The starting design was a 114-residue nanobody whose three CDRs sat against a patch of strands, and the end of a neighboring helix, on a bacterial flavin reductase like domain-containing protein.

Target sequence: MQRKGNYSEAILTKYPEQVVIAMAKDASGKPNPITLGWTMITSGTPPMMAISVGRTRHSLEAIRGAGEFVIAFPSEDMADEALFYGTKSGRDMDKLKEFGAETVPAEKIDCVLLANAVANFECVLRAELTTGDHVIFAGEIVASHVNAQGKRRLYTLGSGYKMGGVSAKDE

Starting nanobody: QVQLVESGGGLVQAEGSLRLSCLVSGDDIDDSTVGWYRQAPGKQREFVARILPGGRLYYADSVRGRFTISKDNSKKTLYLQMGSLQPEDTAVYYCRLLHRESYWGQGTQVTVSS

Here is the predicted structure of the unmutated complex.
């Protein structure tokens, strides 16, 4: 049975929610990470993925200027790192250096990969769509990387940036 | 093989105009992101303008309102119309095709005299 609720009540049922870290070099050449929950696979052939970025974020200008970006799936042990990238501005700091992130150069695009992530996807910007206070950026995945250690993915488990892993109801 | 050949560079006086062309061979440009970059002596290569596959245009702030990027898919040619040129626009201009691989032209020199 359904009852009437408001948006803010209903949307809280979305958890657990995906977490990604998007990275693009800004105008100074500095890789700028931002943690996002709003992402989706948008194509299988060619493989494409989208992210939704707030219109006032430094990262929006970095993605538009660079035209290429990395989407990383953070591992469950990267909760503090993901929180840092999601709550600090890259406008006045190098967030990767400030956190002490372990990075490697990307293969095909001018960006970096997060070495501890579960996966990294190198994307070329193909389209964007303004949706209210956000812009959706759709990127074609031109290279993919998977952590050799078999790490499990980080999720947002509840409001207030409660982050962690999830387990299947498996027996 | 994919090749990009720029043309149309040269010497022009300040406030003048110039049109650059980039002929792409060995691939289509319909589904690719294409753009122009430039590099002045002693400086890093910088973004100038870009077209996404759906036709959306991007410009660096330094050229917005003065430069126009366009393409002709049937001729496989990318263009940069440069107006109100200033000495600071002096650079080697490169076209770029961002397909699954990234391809660059050899560059064409633009020199703006005062």

Every structure and binding effect described here was predicted by computation, not measured. Numbering is sequential along each chain, with no antibody scheme, and residues are the binder's unless marked as the target's.

In CDR1, T33 hydrogen-bonded to target L125 and R126. CDR2 covered target L125 to E128, with R50 reaching the backbone of target R64 to A66. In CDR3, R96, R100 and E101 formed salt bridges with target E68, E140 and K108, respectively. This design was the first reference for comparison.

The first variant combined P53L and L98I. P53 had rested on target R126, while L98 touched target V124 and bonded to R126 through its backbone. Predicted binding worsened greatly. No reliable pose emerged, and neither replacement could be blamed alone.

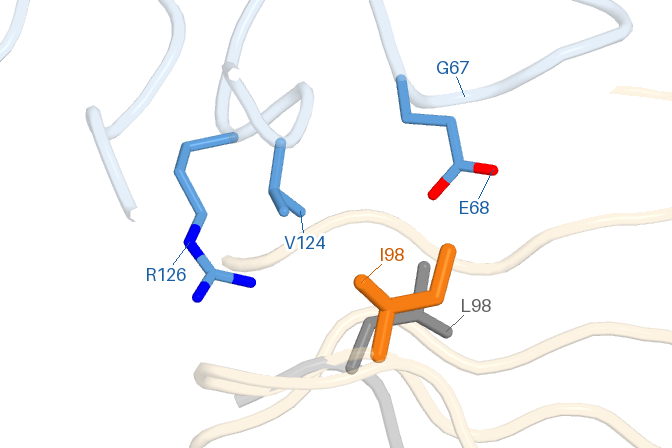
L98I beside target G67, E68, V124 and R126, with the old side chain gray, the new one orange and the target residues blue. Dashes in these pictures mark polar contacts in a single prediction; a bond that most other predictions lack is treated as absent in the text.

L52F enlarged a side chain lying against target L125, R126 and A127. In this binder it had essentially no computed effect and was not kept. The ring also reached target E128, and framework Y37 and Q44 gained contacts, but R50 lost its bonds to target G65 and A66, perhaps an even trade.

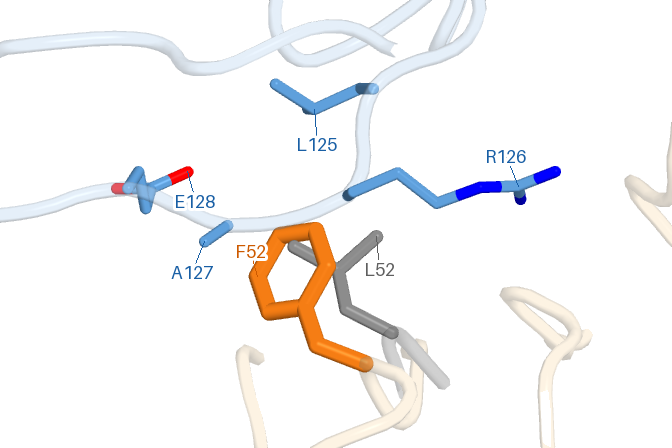
L52F with target L125 to E128.

Y58E came with R100K. Y58 had contacted target R64, L125 and E128, and R100 had held target E140 and the I141 backbone. The modelled grip loosened sharply, leaving no dependable pose. Glutamate may have repelled target E128, or lysine may have failed to reproduce arginine's hydrogen bonds.

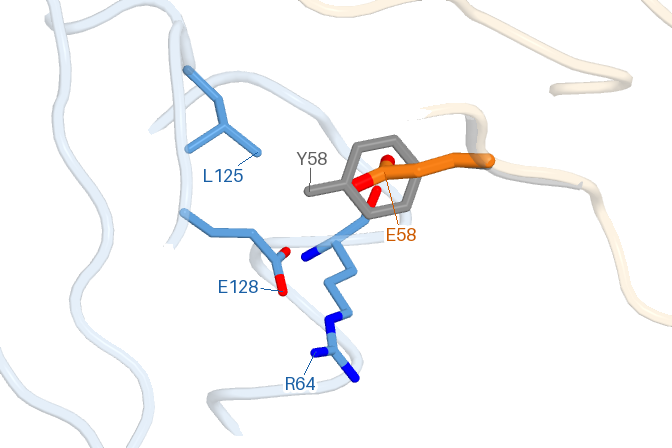
Y58E laid onto the earlier pose, with target R64, L125 and E128.

S32R replaced a CDR1 serine that only grazed target R126. It probably impaired binding, going by the prediction. The arginine found no lasting partner, while R100 gained contact with target V142, so the contacts did not explain the loss.

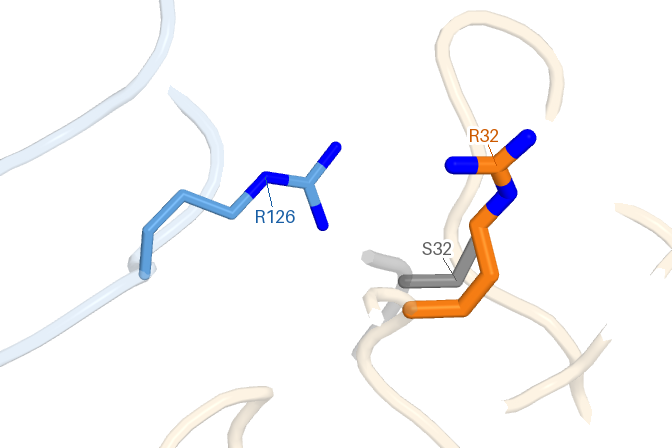
S32R near target R126.

L98Q put an amide in place of the leucine lying on target V124. Predicted binding improved, and this variant became the reference. Glutamine kept that contact and the backbone bond to target R126, and added a hydrogen bond to target E68. Its polar tip apparently used a partner that leucine could not.

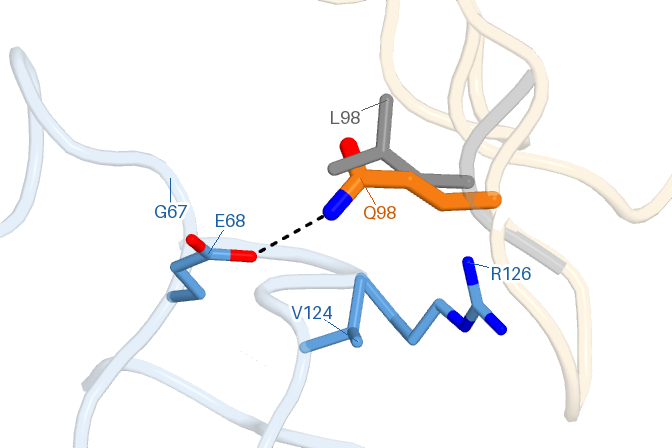
L98Q with target G67, E68, V124 and R126.

R100G removed the side chain engaging target E140, I141 and V142. Introducing it severely impaired computed binding. No credible pose remained, plausibly because the salt bridge was gone and glycine made CDR3 more flexible.

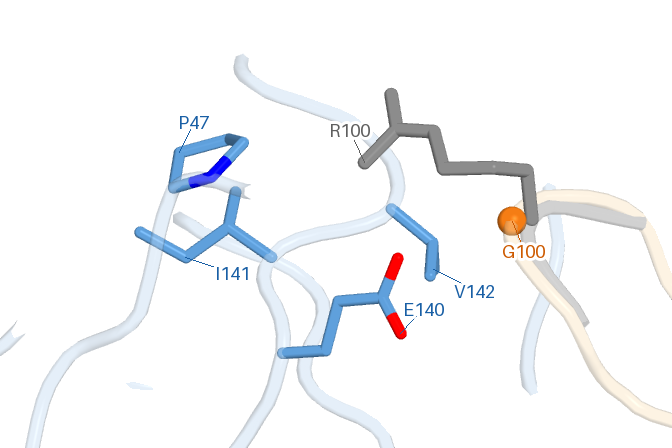
R100G with target P47, E140, I141 and V142.

G54N changed a CDR2 glycine without a steady contact, while R100Y replaced the partner of target E140. The predicted grip became far looser. N54 met target A127, and Y100 lay against and hydrogen-bonded to target K108 and V142. These contacts seemingly could not repay the lost salt bridge, though G54N may have had its own cost.

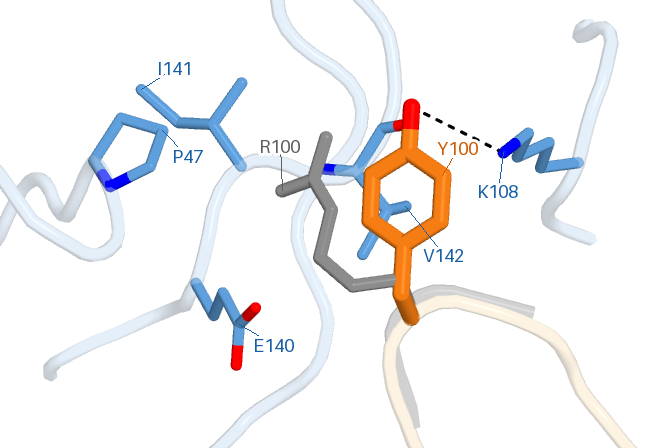
R100Y with target K108, E140 and V142.

L52F returned alongside Y58S, changing the leucine on target L125 to A127 and the tyrosine on target R64, L125 and E128. The pair was expected to improve binding and joined L98Q in the reference. F52 extended to target E128, while S58 only skimmed the surface. Y37 and R96 bonded to the backbones of target G65 and A66, respectively, and Q44 met target S28, while R50 released target G65 to G67. A smaller residue at 58 may have accommodated the ring, but Y58S was never tested alone.

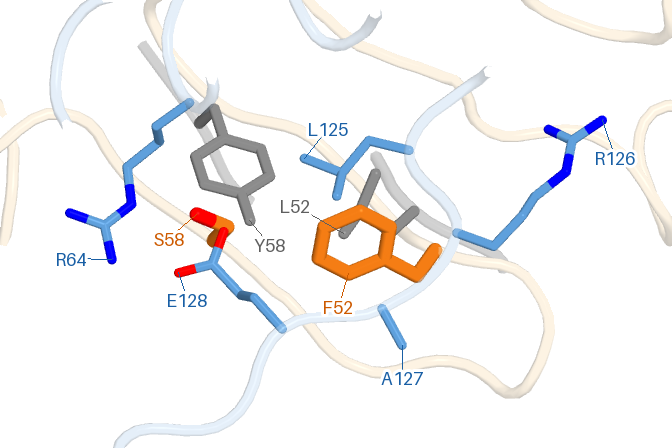
L52F and Y58S with target R64 and L125 to E128.

F52R and Q98F replaced the ring covering target L125 to E128 and the glutamine on target V124, which now bonded to the target G67 backbone. Computed binding worsened drastically, with no trustworthy pose. A positive charge near target R126, or a bulky ring in the amide's place, could have been responsible.

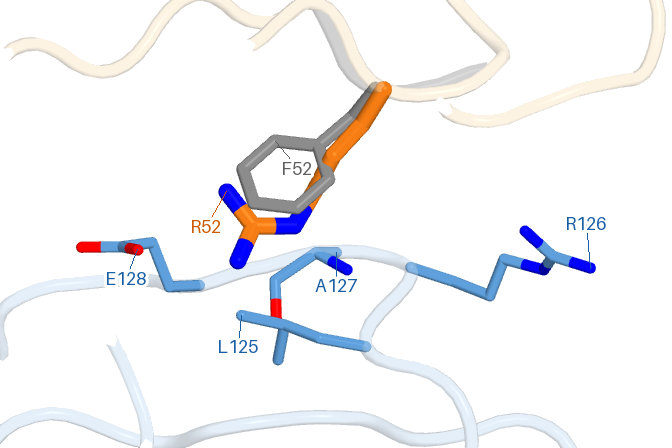
F52R laid onto the earlier pose, with target L125 to E128.

L57A and S58T altered a leucine with no stable contact and a serine brushing target R64 and E128. Together they left predicted binding about the same, and the reference stood. T58 leaned on target E128, apparently too small a change to matter.

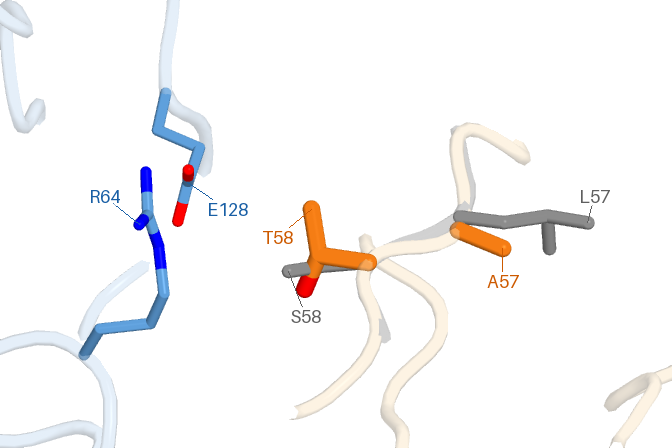
S58T and L57A with target R64 and E128.

T33Y was paired with R100V. T33 had bonded to target L125 and R126, and R100 to target E140 and V142. The modelled grip slackened greatly, and no pose could be trusted. Tyrosine may have crowded the strand, and valine could not supply a salt bridge.

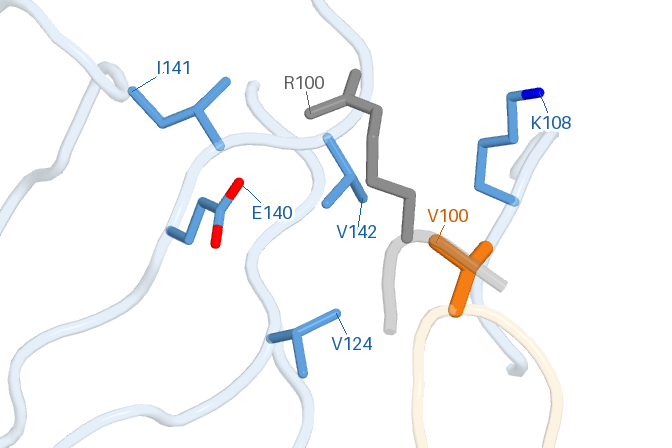
R100V with target K108, V124, E140 and V142.

S32Y and S58A replaced serines in faint contact, the former with target R126 and the latter with target R64 and E128. They probably did great harm to binding, according to the calculation. Both new side chains stayed peripheral, but T33, Q98 and H99 lost hydrogen bonds to target R126. That likely outweighed the gains, which included a D31 backbone bond to the same arginine.

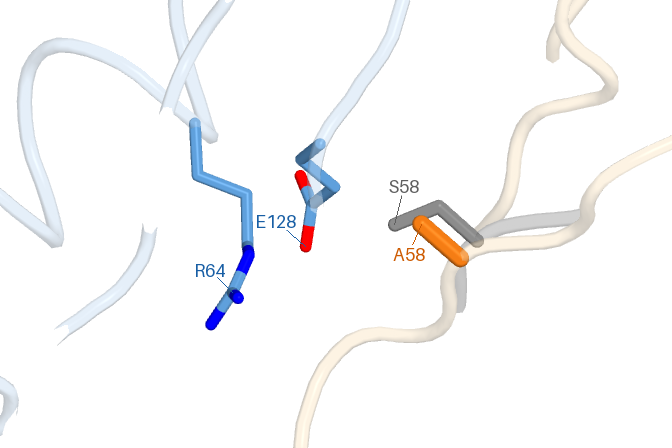
S58A with target R64 and E128.

S32R was tried again, now with L57P, at positions that had offered only a light touch from S32 on target R126. Predicted binding improved, and both entered the reference. R32 merely grazed that arginine and P57 had no steady partner, though E101 settled against target K108. Proline may have stiffened CDR2 usefully, but the contacts explained little, and the background had changed since S32R was tried alone.

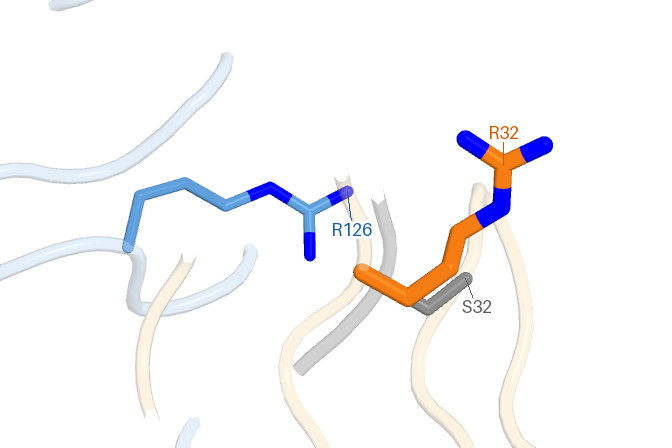
S32R beside target R126.

T33S and R96K were conservative replacements of the threonine bonded to target L125 and R126 and the arginine holding target A66 and E68. In this binder they strongly impaired computed binding. S33 kept its bonds, whereas K96 scarcely reached its partners and E101 no longer nestled against target K108. This suggested a need for arginine's reach and forked tip, although the pair was not separated.

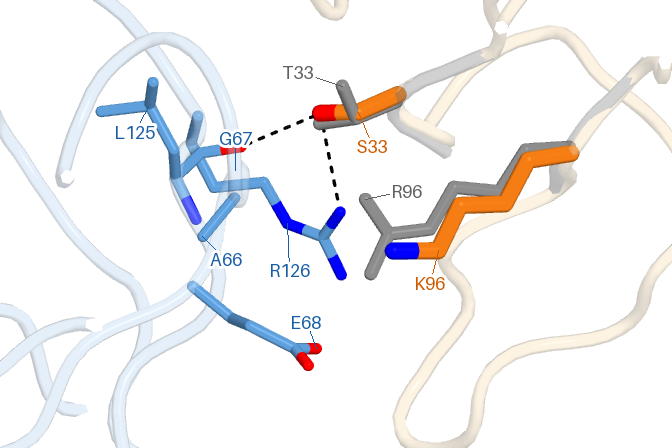
T33S and R96K with target A66, E68, L125 and R126.

R50N and Q98I changed side chains bonded to the backbones of target R64 and G67, respectively. The predicted grip loosened. N50 hardly reached target R64, though S58 gained a bond to it, and I98 lay against target G67 and V124 while keeping its backbone bond to R126. Losing the side-chain hydrogen bonds was the likely cost.

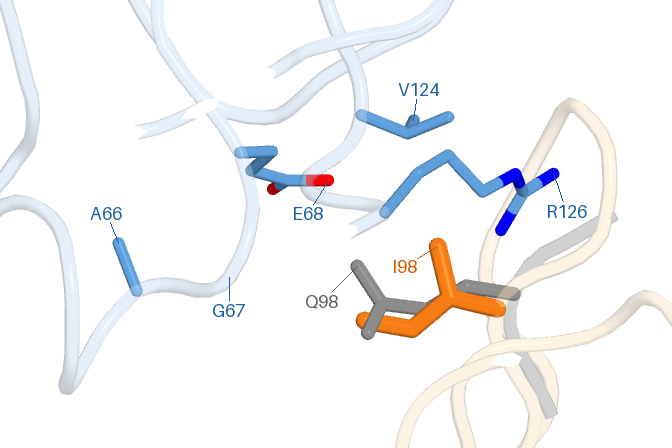
Q98I with target G67, E68, V124 and R126.

S58N and S102H replaced a serine by now hydrogen-bonded to target E128 and a CDR3 serine just brushing target E68. Binding was expected to be much weaker. N58 lost the bond, while H102 met target I109. The lost bond may have contributed, but hardly explained so large a drop.

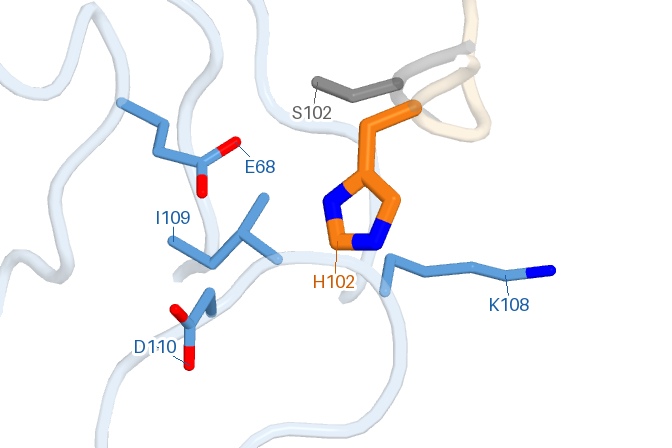
S102H with target E68, K108, I109 and D110.

Q98E turned the amide touching target G67 and V124 into an acid. Computed binding worsened sharply. E98 made only marginal contact, H99 lost its backbone bond to target R126, and E101 lost its salt bridge to target K108. A carboxylate cannot donate a hydrogen bond, and this one was presumably also repelled by target E68.

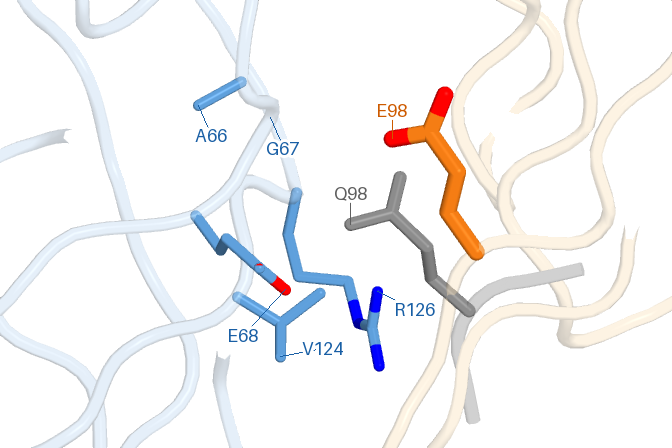
Q98E with target G67, E68, V124 and R126.

R50L and P53S altered the arginine bonded to the target R64 backbone and the proline resting on target R126. Introducing them badly impaired predicted binding, and no convincing pose was found. Leucine could not make arginine's bond, and serine may have relaxed the CDR2 turn.

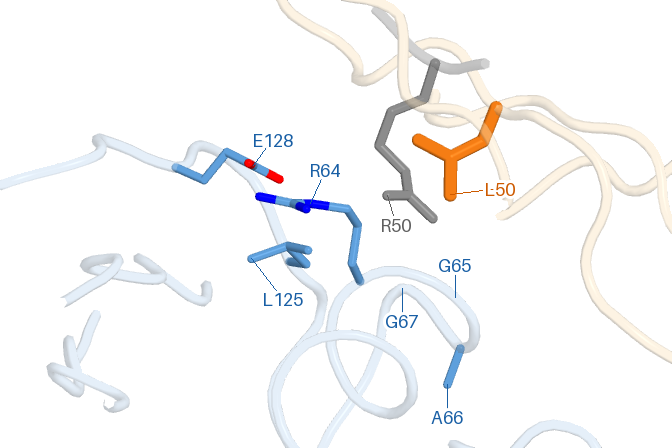
R50L with target R64 to G67, L125 and E128.

The best design overall carried S32R, L52F, L57P, Y58S and L98Q, and was predicted to bind far better than the start.

Final nanobody: QVQLVESGGGLVQAEGSLRLSCLVSGDDIDDRTVGWYRQAPGKQREFVARIFPGGRPSYADSVRGRFTISKDNSKKTLYLQMGSLQPEDTAVYYCRLQHRESYWGQGTQVTVSS

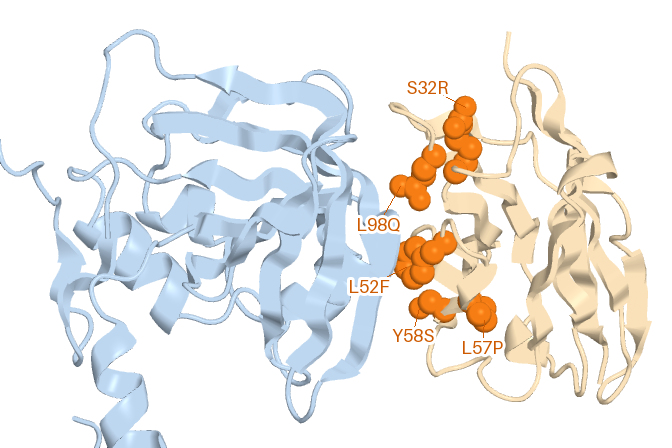
The final complex, with the target pale blue, the binder pale orange and the side chains that differ from the start as orange spheres.

The predictions favor a binder that holds the target strand around R126 with hydrogen bonds from a small hydroxyl residue at 33 and the backbones of 98 and 99, and covers it with nonpolar residues at 52 and 53. Phenylalanine at 52 did best alongside serine or threonine at 58. Position 98 prefers a neutral amide that can lie on target V124 while donating a hydrogen bond to target G67 or E68, the only gain traced to a single replacement.

Around that center, they favor matched charges, with arginines at 96 and 100 facing target E68 and E140 and glutamate at 101 facing target K108. R50 and framework Y37 and F47 hold the target's helix end. The clearest things to avoid are an acid at 98 and the loss of arginine at 100, which went with much weaker predicted binding every time. Replacing R50, P53 or R96, adding bulk at 33 or putting a charge at 52 also looked costly, though only in paired replacements.